The target is a DUF2922 domain-containing protein from Lactobacillaceae.

Target sequence: MKQLQMSFNNNEGKKTNLVLAEVKQDLDAETVKGAMQQLTDSQLFIKDGVSLYAEVLGAKYVERIVTEVFETPATA

Starting nanobody, numbered sequentially along the chain: QVQLQESGGGLVQAGGSLRLSCAASGSDFIILADGWYRQAPGKEREFVAAIASDGITNYADSVKGRFTISRDNAKNTVYLQMNSLKPEDTAVYYCAVIALYYPRSLYWGQGTQVTVSS

Folding the sequences together gives this model.
Amino acid sequence: MKQLQMSFNNNEGKKTNLVLAEVKQDLDAETVKGAMQQLTDSQLFIKDGVSLYAEVLGAKYVERIVTEVFETPATA
Amino acid sequence: QVQLQESGGGLVQAGGSLRLSCAASGSDFIILADGWYRQAPGKEREFVAAIASDGITNYADSVKGRFTISRDNAKNTVYLQMNSLKPEDTAVYYCAVIALYYPRSLYWGQGTQVTVSS
């Protein structure tokens, strides 16, 4: 199951991510962008004078694939 | 549609505590952020506290150290624990939710009255 990574600039030009691990896998751009823009417009998250979600950059589904090279068996 | 139900308001003496709840219900939505706002008579609505889905919180300076926002993801419910209440905390408290939902992402509750007597 892919995570949804929503990317913003903070108001100092640095990237901030908001990541959802449990999310629908088929959200469209209008739905995601609308919610991100609302978060940006709300100014709810200001930490030490920095607005964390000042500008919407984009969103993507991300998954991590781990291929085991080896694992030492646990002995009972 | 997302619907919000606030509860937990009431009358309390100064120095007392109240816990507000905001339960979100509806079909097929995921909450991105929750917030609490308040509005006293004759004043503009003001920000109180917010929590993002990843647990990052923010508080208005007037409530820092006294109020704590938290979230129960299993119940889609956000809580505002209000301690050391003062008469100036008297207001109607509103829950707001930003959800991954189309066409509207911002939802408001109907409000709950908190009255702090001296």

All structures and outcomes here come from computational prediction, and none has been tested by experiment.

## Step 1: N58R and S105A

With N58R in CDR2 and S105A in CDR3, the nanobody scores below the starting design, which remains the working design. Asn58 hydrogen-bonds to the backbone of target Leu44 and touches Leu44, Phe45 and Ile46. Arginine loses that bond, meeting only Phe45 and Leu52. Ala105 keeps target Ala35 and adds Gln38. The lost bond is a plausible cause, although the mutations are not separated.

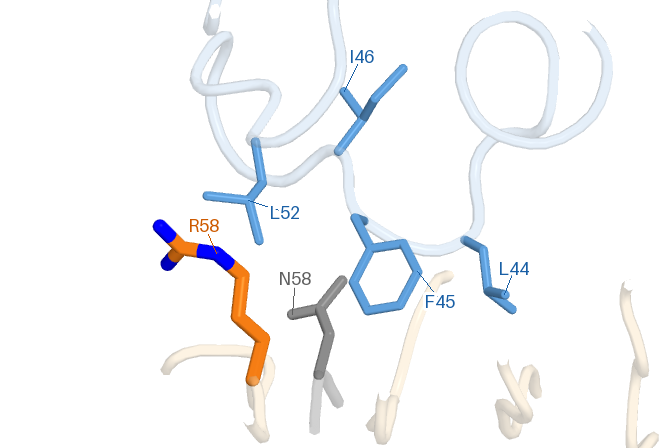
N58R beside target Leu44, Phe45, Ile46 and Leu52, with the old side chain gray, the new one orange and target residues blue. Each close-up shows one of several predicted models, with close polar atoms joined by dashes; the text counts only contacts that most of the models share.

## Step 2: S105G

S105G reduces predicted binding and is dropped. Ser105 rests on Ala35 of the target helix, whereas glycine only grazes Gln38. Contacts shift elsewhere too: binder Tyr37 and Tyr101 gain some, while Asp28, Ile56 and Ile98 lose some. Removing the side chain may loosen CDR3.

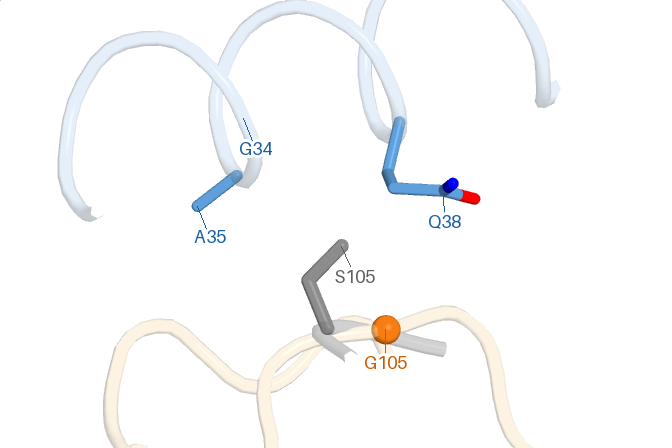
S105G with target Gly34, Ala35 and Gln38.

## Step 3: Y102V and S105I

The CDR3 pair Y102V and S105I is inferior by the score and is discarded. Originally Tyr102 covers target Glu30 and Thr31, and Ser105 meets Ala35. The mutant has no reliably predicted binding mode, so its contacts cannot explain the result.

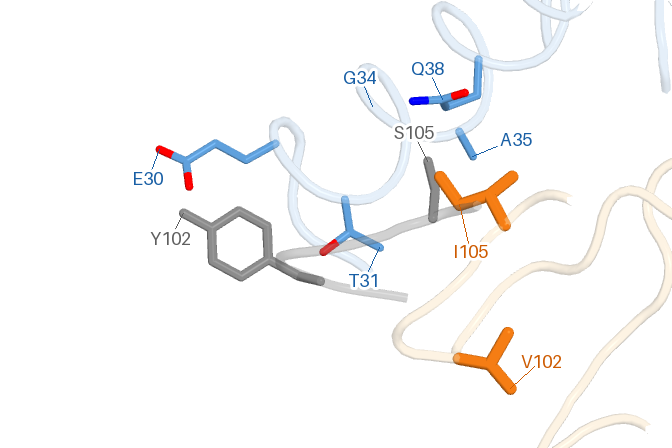
Y102V and S105I with target Glu30, Thr31, Gly34, Ala35 and Gln38.

## Step 4: A50Y

A50Y, in CDR2, gives a poorer predicted binder, so alanine stays. Its methyl group sits against target Leu44 and Phe45. With tyrosine the complex cannot be placed confidently, perhaps because the ring has no room.

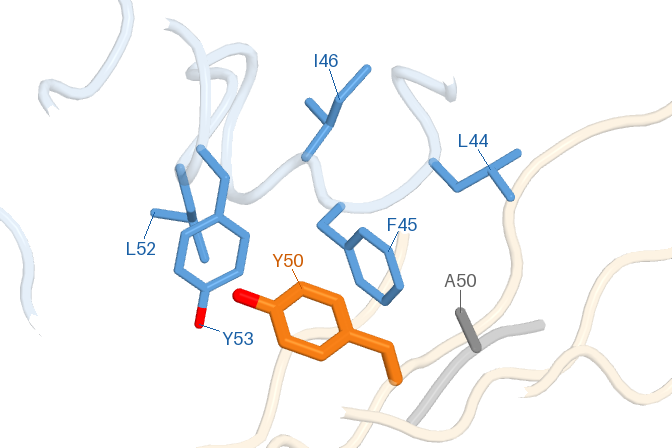
A50Y with target Leu44, Phe45, Ile46, Leu52 and Tyr53.

## Step 5: L100F and L106I

Predicted binding is essentially unchanged by L100F and L106I in CDR3, and neither is kept. Leu100 touches target Leu27; phenylalanine also reaches Leu4, Met6, Leu20, Val32 and Ala35. Ile106 meets target Gln38, as leucine does. This hydrophobic patch accommodates a ring, but broader contact need not raise the score.

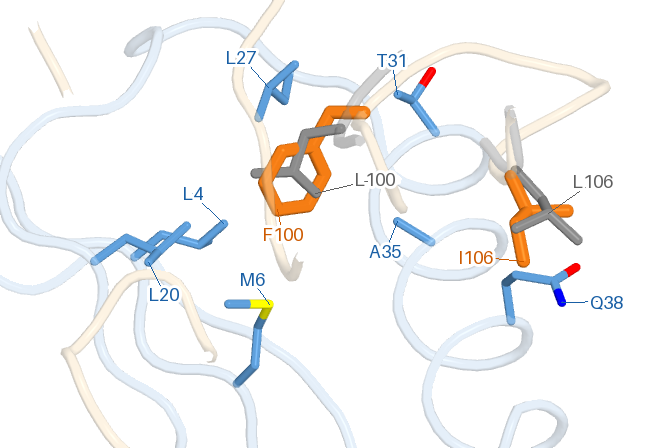
L100F and L106I with target Leu4, Met6, Leu20, Leu27, Ala35 and Gln38.

## Step 6: Y101F

Y101F, in CDR3, scores about level with the working design and is not adopted. Either ring only brushes target Thr31, suggesting that the hydroxyl contributes little. Binder Asp28 also stops packing against target Lys24, at no evident cost.

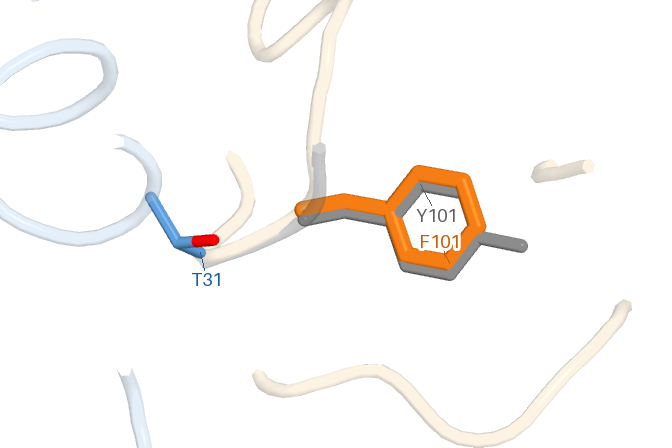
Y101F with target Thr31.

## Step 7: I51P and L106F

Combining I51P in CDR2 with L106F in CDR3 reduces predicted binding, and both are dropped. Ile51 hardly reaches target Phe45, while Leu106 lies against Gln38. The mutant's placement is uncertain. Proline lacks a backbone NH and could disturb the nanobody's strand, but it is not tested alone.

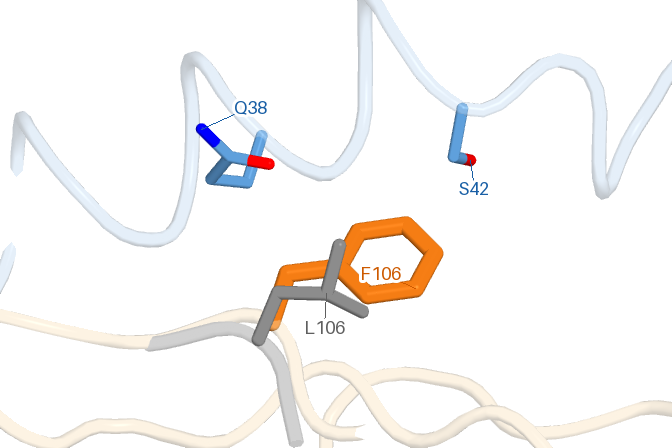
L106F with target Gln38 and Ser42.

## Step 8: L32F and L106W

The variant with L32F in CDR1 and L106W in CDR3 scores below the working design and is set aside. Leu32 nestles among target Met6, Leu18, Ala35 and Leu39, and phenylalanine adds Met36. Trp106 extends beyond target Gln38 to Ser42 and Leu44. These gains do not explain the decline; crowding by either ring is possible.

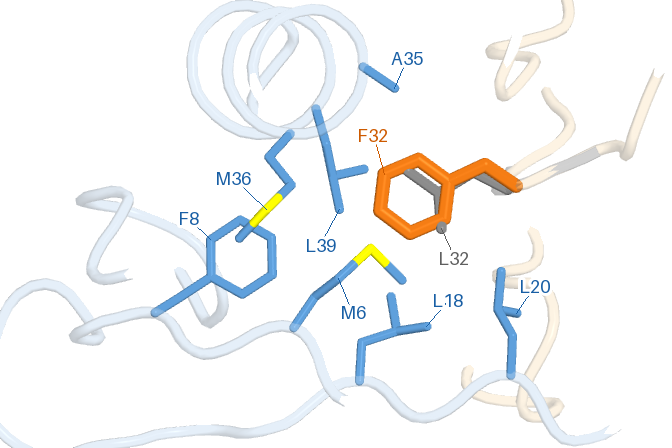
L32F with target Met6, Leu18, Ala35, Met36 and Leu39.

## Step 9: D28S

D28S, in CDR1, leaves predicted binding about the same and is not retained. Asp28 forms a salt bridge with target Lys24, while serine makes no lasting contact. The charge pair seems dispensable, as is common where water competes for both partners.

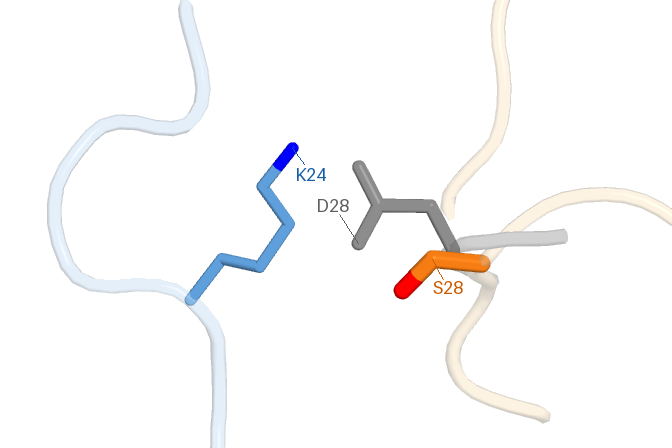
D28S with target Lys24.

## Step 10: A50D and L100S

Together, A50D in CDR2 and L100S in CDR3 make a far poorer predicted binder and are discarded. Ala50 normally faces target Leu44 and Phe45, and Leu100 faces Leu27. No dependable complex emerges for the mutant. Both mutations bring polar groups to hydrophobic surfaces, so either could be responsible.

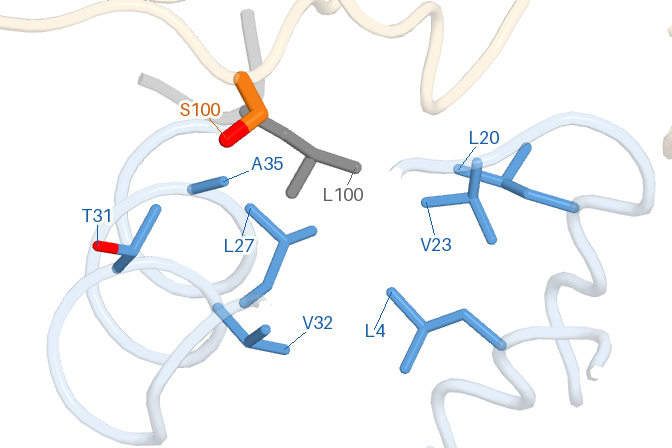
L100S with target Leu4, Leu20, Leu27, Val32 and Ala35.

## Step 11: D54T and S105Y

D54T in CDR2 and S105Y in CDR3 barely move the score, so the working design stands. Thr54 preserves aspartate's contact with target Leu18. Where serine meets Ala35, Tyr105 spreads over target Thr31, Gly34, Ala35 and Gln38 and hydrogen-bonds to the Glu30 backbone. Binder Leu100 replaces Ile98 against Ala35. Position 105 evidently has room, though the pair brings no net benefit.

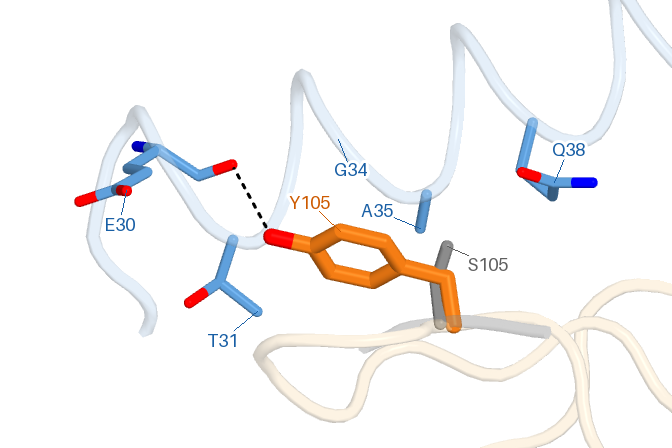
S105Y with target Glu30, Thr31, Gly34, Ala35 and Gln38.

## Step 12: T57W and S105P

T57W in CDR2 and S105P in CDR3 improve predicted binding, and both enter the working design. Thr57 has no stable partner, whereas Trp57 makes a backbone hydrogen bond to target Lys47. Pro105 widens serine's contact with target Ala35 to include Gly34 and Gln38, and may stiffen CDR3. Binder Ile30 and Ile56 lose their packing on target Val23 and Leu52, respectively. Either mutation could account for the gain.

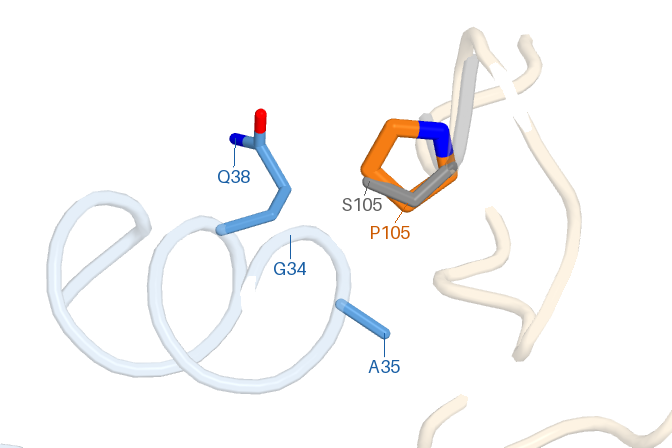
S105P with target Gly34, Ala35 and Gln38.

## Step 13: I98P

I98P, in CDR3, scores far below the working design, so isoleucine stays. Ile98 lies against Gln38 and Leu39 of the target helix, and proline yields no trustworthy binding mode. It probably costs both that packing and the backbone geometry at the loop's base.

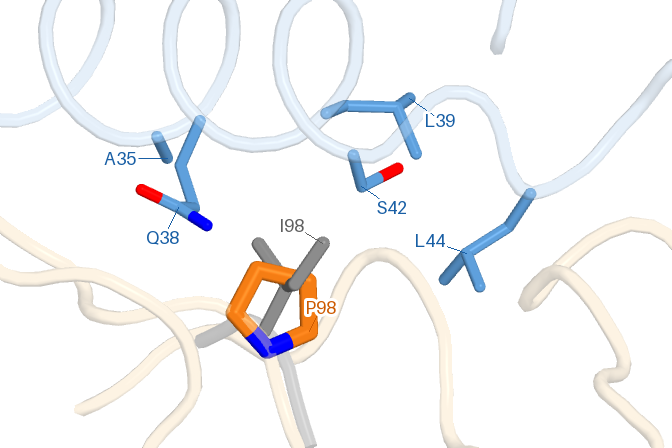
I98P with target Ala35, Gln38, Leu39, Ser42 and Leu44.

## Step 14: I30W

I30W, in CDR1, is superior by the score and is carried forward. Ile30 only skims target Leu20, Glu22 and Val23, while tryptophan settles against Val23 and Lys24. Its broad ring likely suits valine and the hydrocarbon part of lysine. Binder Ile56 regains target Leu52 and Leu100 reaches Val32. Asp28 loses its salt bridge, which again appears expendable.

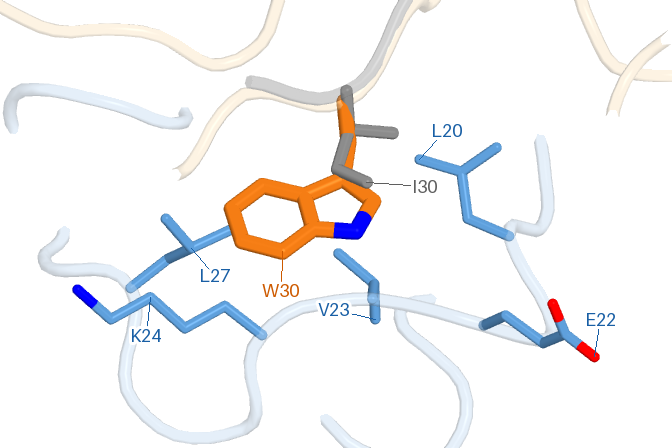
I30W with target Leu20, Glu22, Val23, Lys24 and Leu27.

## Step 15: L100I

L100I, in CDR3, gives a better predicted binder and joins the working design. Leucine touches target Leu27 and Val32; isoleucine adds Thr31 and Ala35. Binder Trp30 gains target Leu27, while Tyr102 loses Glu30. Since the two side chains are isomers, the benefit probably comes from shape, with branching near the backbone fitting the helix better.

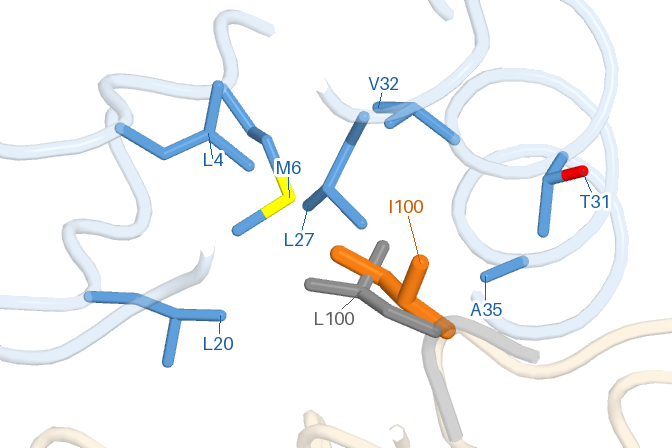
L100I with target Leu27, Thr31, Val32 and Ala35.

## Step 16: I56T and Y101T

Predicted binding is improved by I56T in CDR2 and Y101T in CDR3, and both are kept. Ile56 rests on target Leu52, whereas threonine only brushes Phe45, Leu52 and Tyr53. Thr101, like tyrosine, scarcely meets target Thr31. The contacts do not explain the gain or show which mutation supplies it.

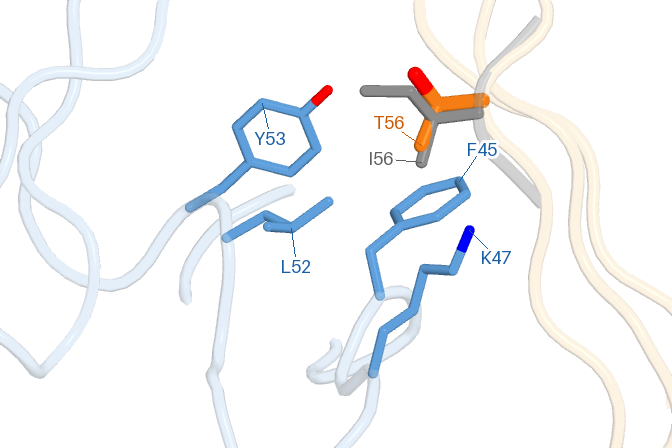
I56T with target Phe45, Lys47, Leu52 and Tyr53.

## Step 17: W57F and I100T

The design with W57F in CDR2 and I100T in CDR3 is inferior by the score, and neither mutation is kept. Trp57 by now lies against target Lys47, but phenylalanine only grazes Phe45. Thr100 retains target Leu27 and gives up isoleucine's Thr31, Val32 and Ala35. Binder Ile98 gains target Ala35, while Leu32 loses Leu20. Reduced packing at either mutated site could explain the decline.

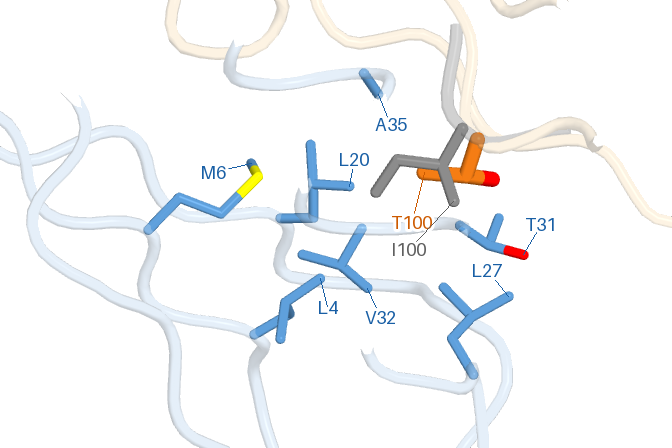
I100T with target Leu27, Thr31, Val32 and Ala35.

## The final design

The best design is the one from step 16, carrying I30W, I56T, T57W, L100I, Y101T and S105P. It scores far above the start, and its interface is predicted with confidence.

Final sequence: QVQLQESGGGLVQAGGSLRLSCAASGSDFWILADGWYRQAPGKEREFVAAIASDGTWNYADSVKGRFTISRDNAKNTVYLQMNSLKPEDTAVYYCAVIAITYPRPLYWGQGTQVTVSS

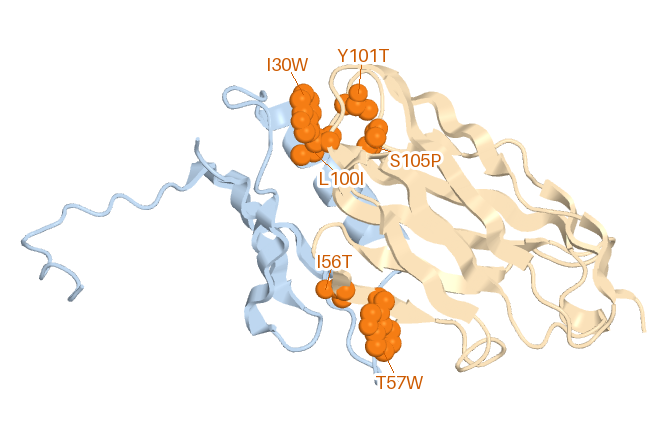
The final complex, with the target pale blue, the binder pale orange and side chains that differ from the start as orange spheres.

## What this target wants

The predictions favor well-fitted hydrophobic side chains along the target's helix and neighboring surface. Binder Ile100 covers target Leu27, Thr31, Val32 and Ala35, and Trp30 covers Val23, Lys24 and Leu27; each helps as a single mutation. Aliphatic Leu32 meets target Met6, Leu18, Leu20 and Ala35, while Ile98 meets Gln38 and Leu39. Pro105 and Leu106 complete the helix contacts.

Around target Leu44 and Phe45, the modelled binder uses small alanines at 33, 50 and 52, with aromatic framework residues Tyr37 and Phe47 against Leu44. Asn58 hydrogen-bonds to the target backbone at Leu44 and Ile46, and Trp57 lies on Lys47. Trp57 and Pro105 are favored as a pair, as are Thr56 and Thr101. The Asp28 salt bridge appears optional.

The predictions argue against tyrosine at binder position 50, proline at 98 and glycine at 105. Evidence from paired mutations is weaker, but counsels against charge at 50, polar residues at 100, arginine at 58, proline at 51 and aromatic rings at 32 or 106.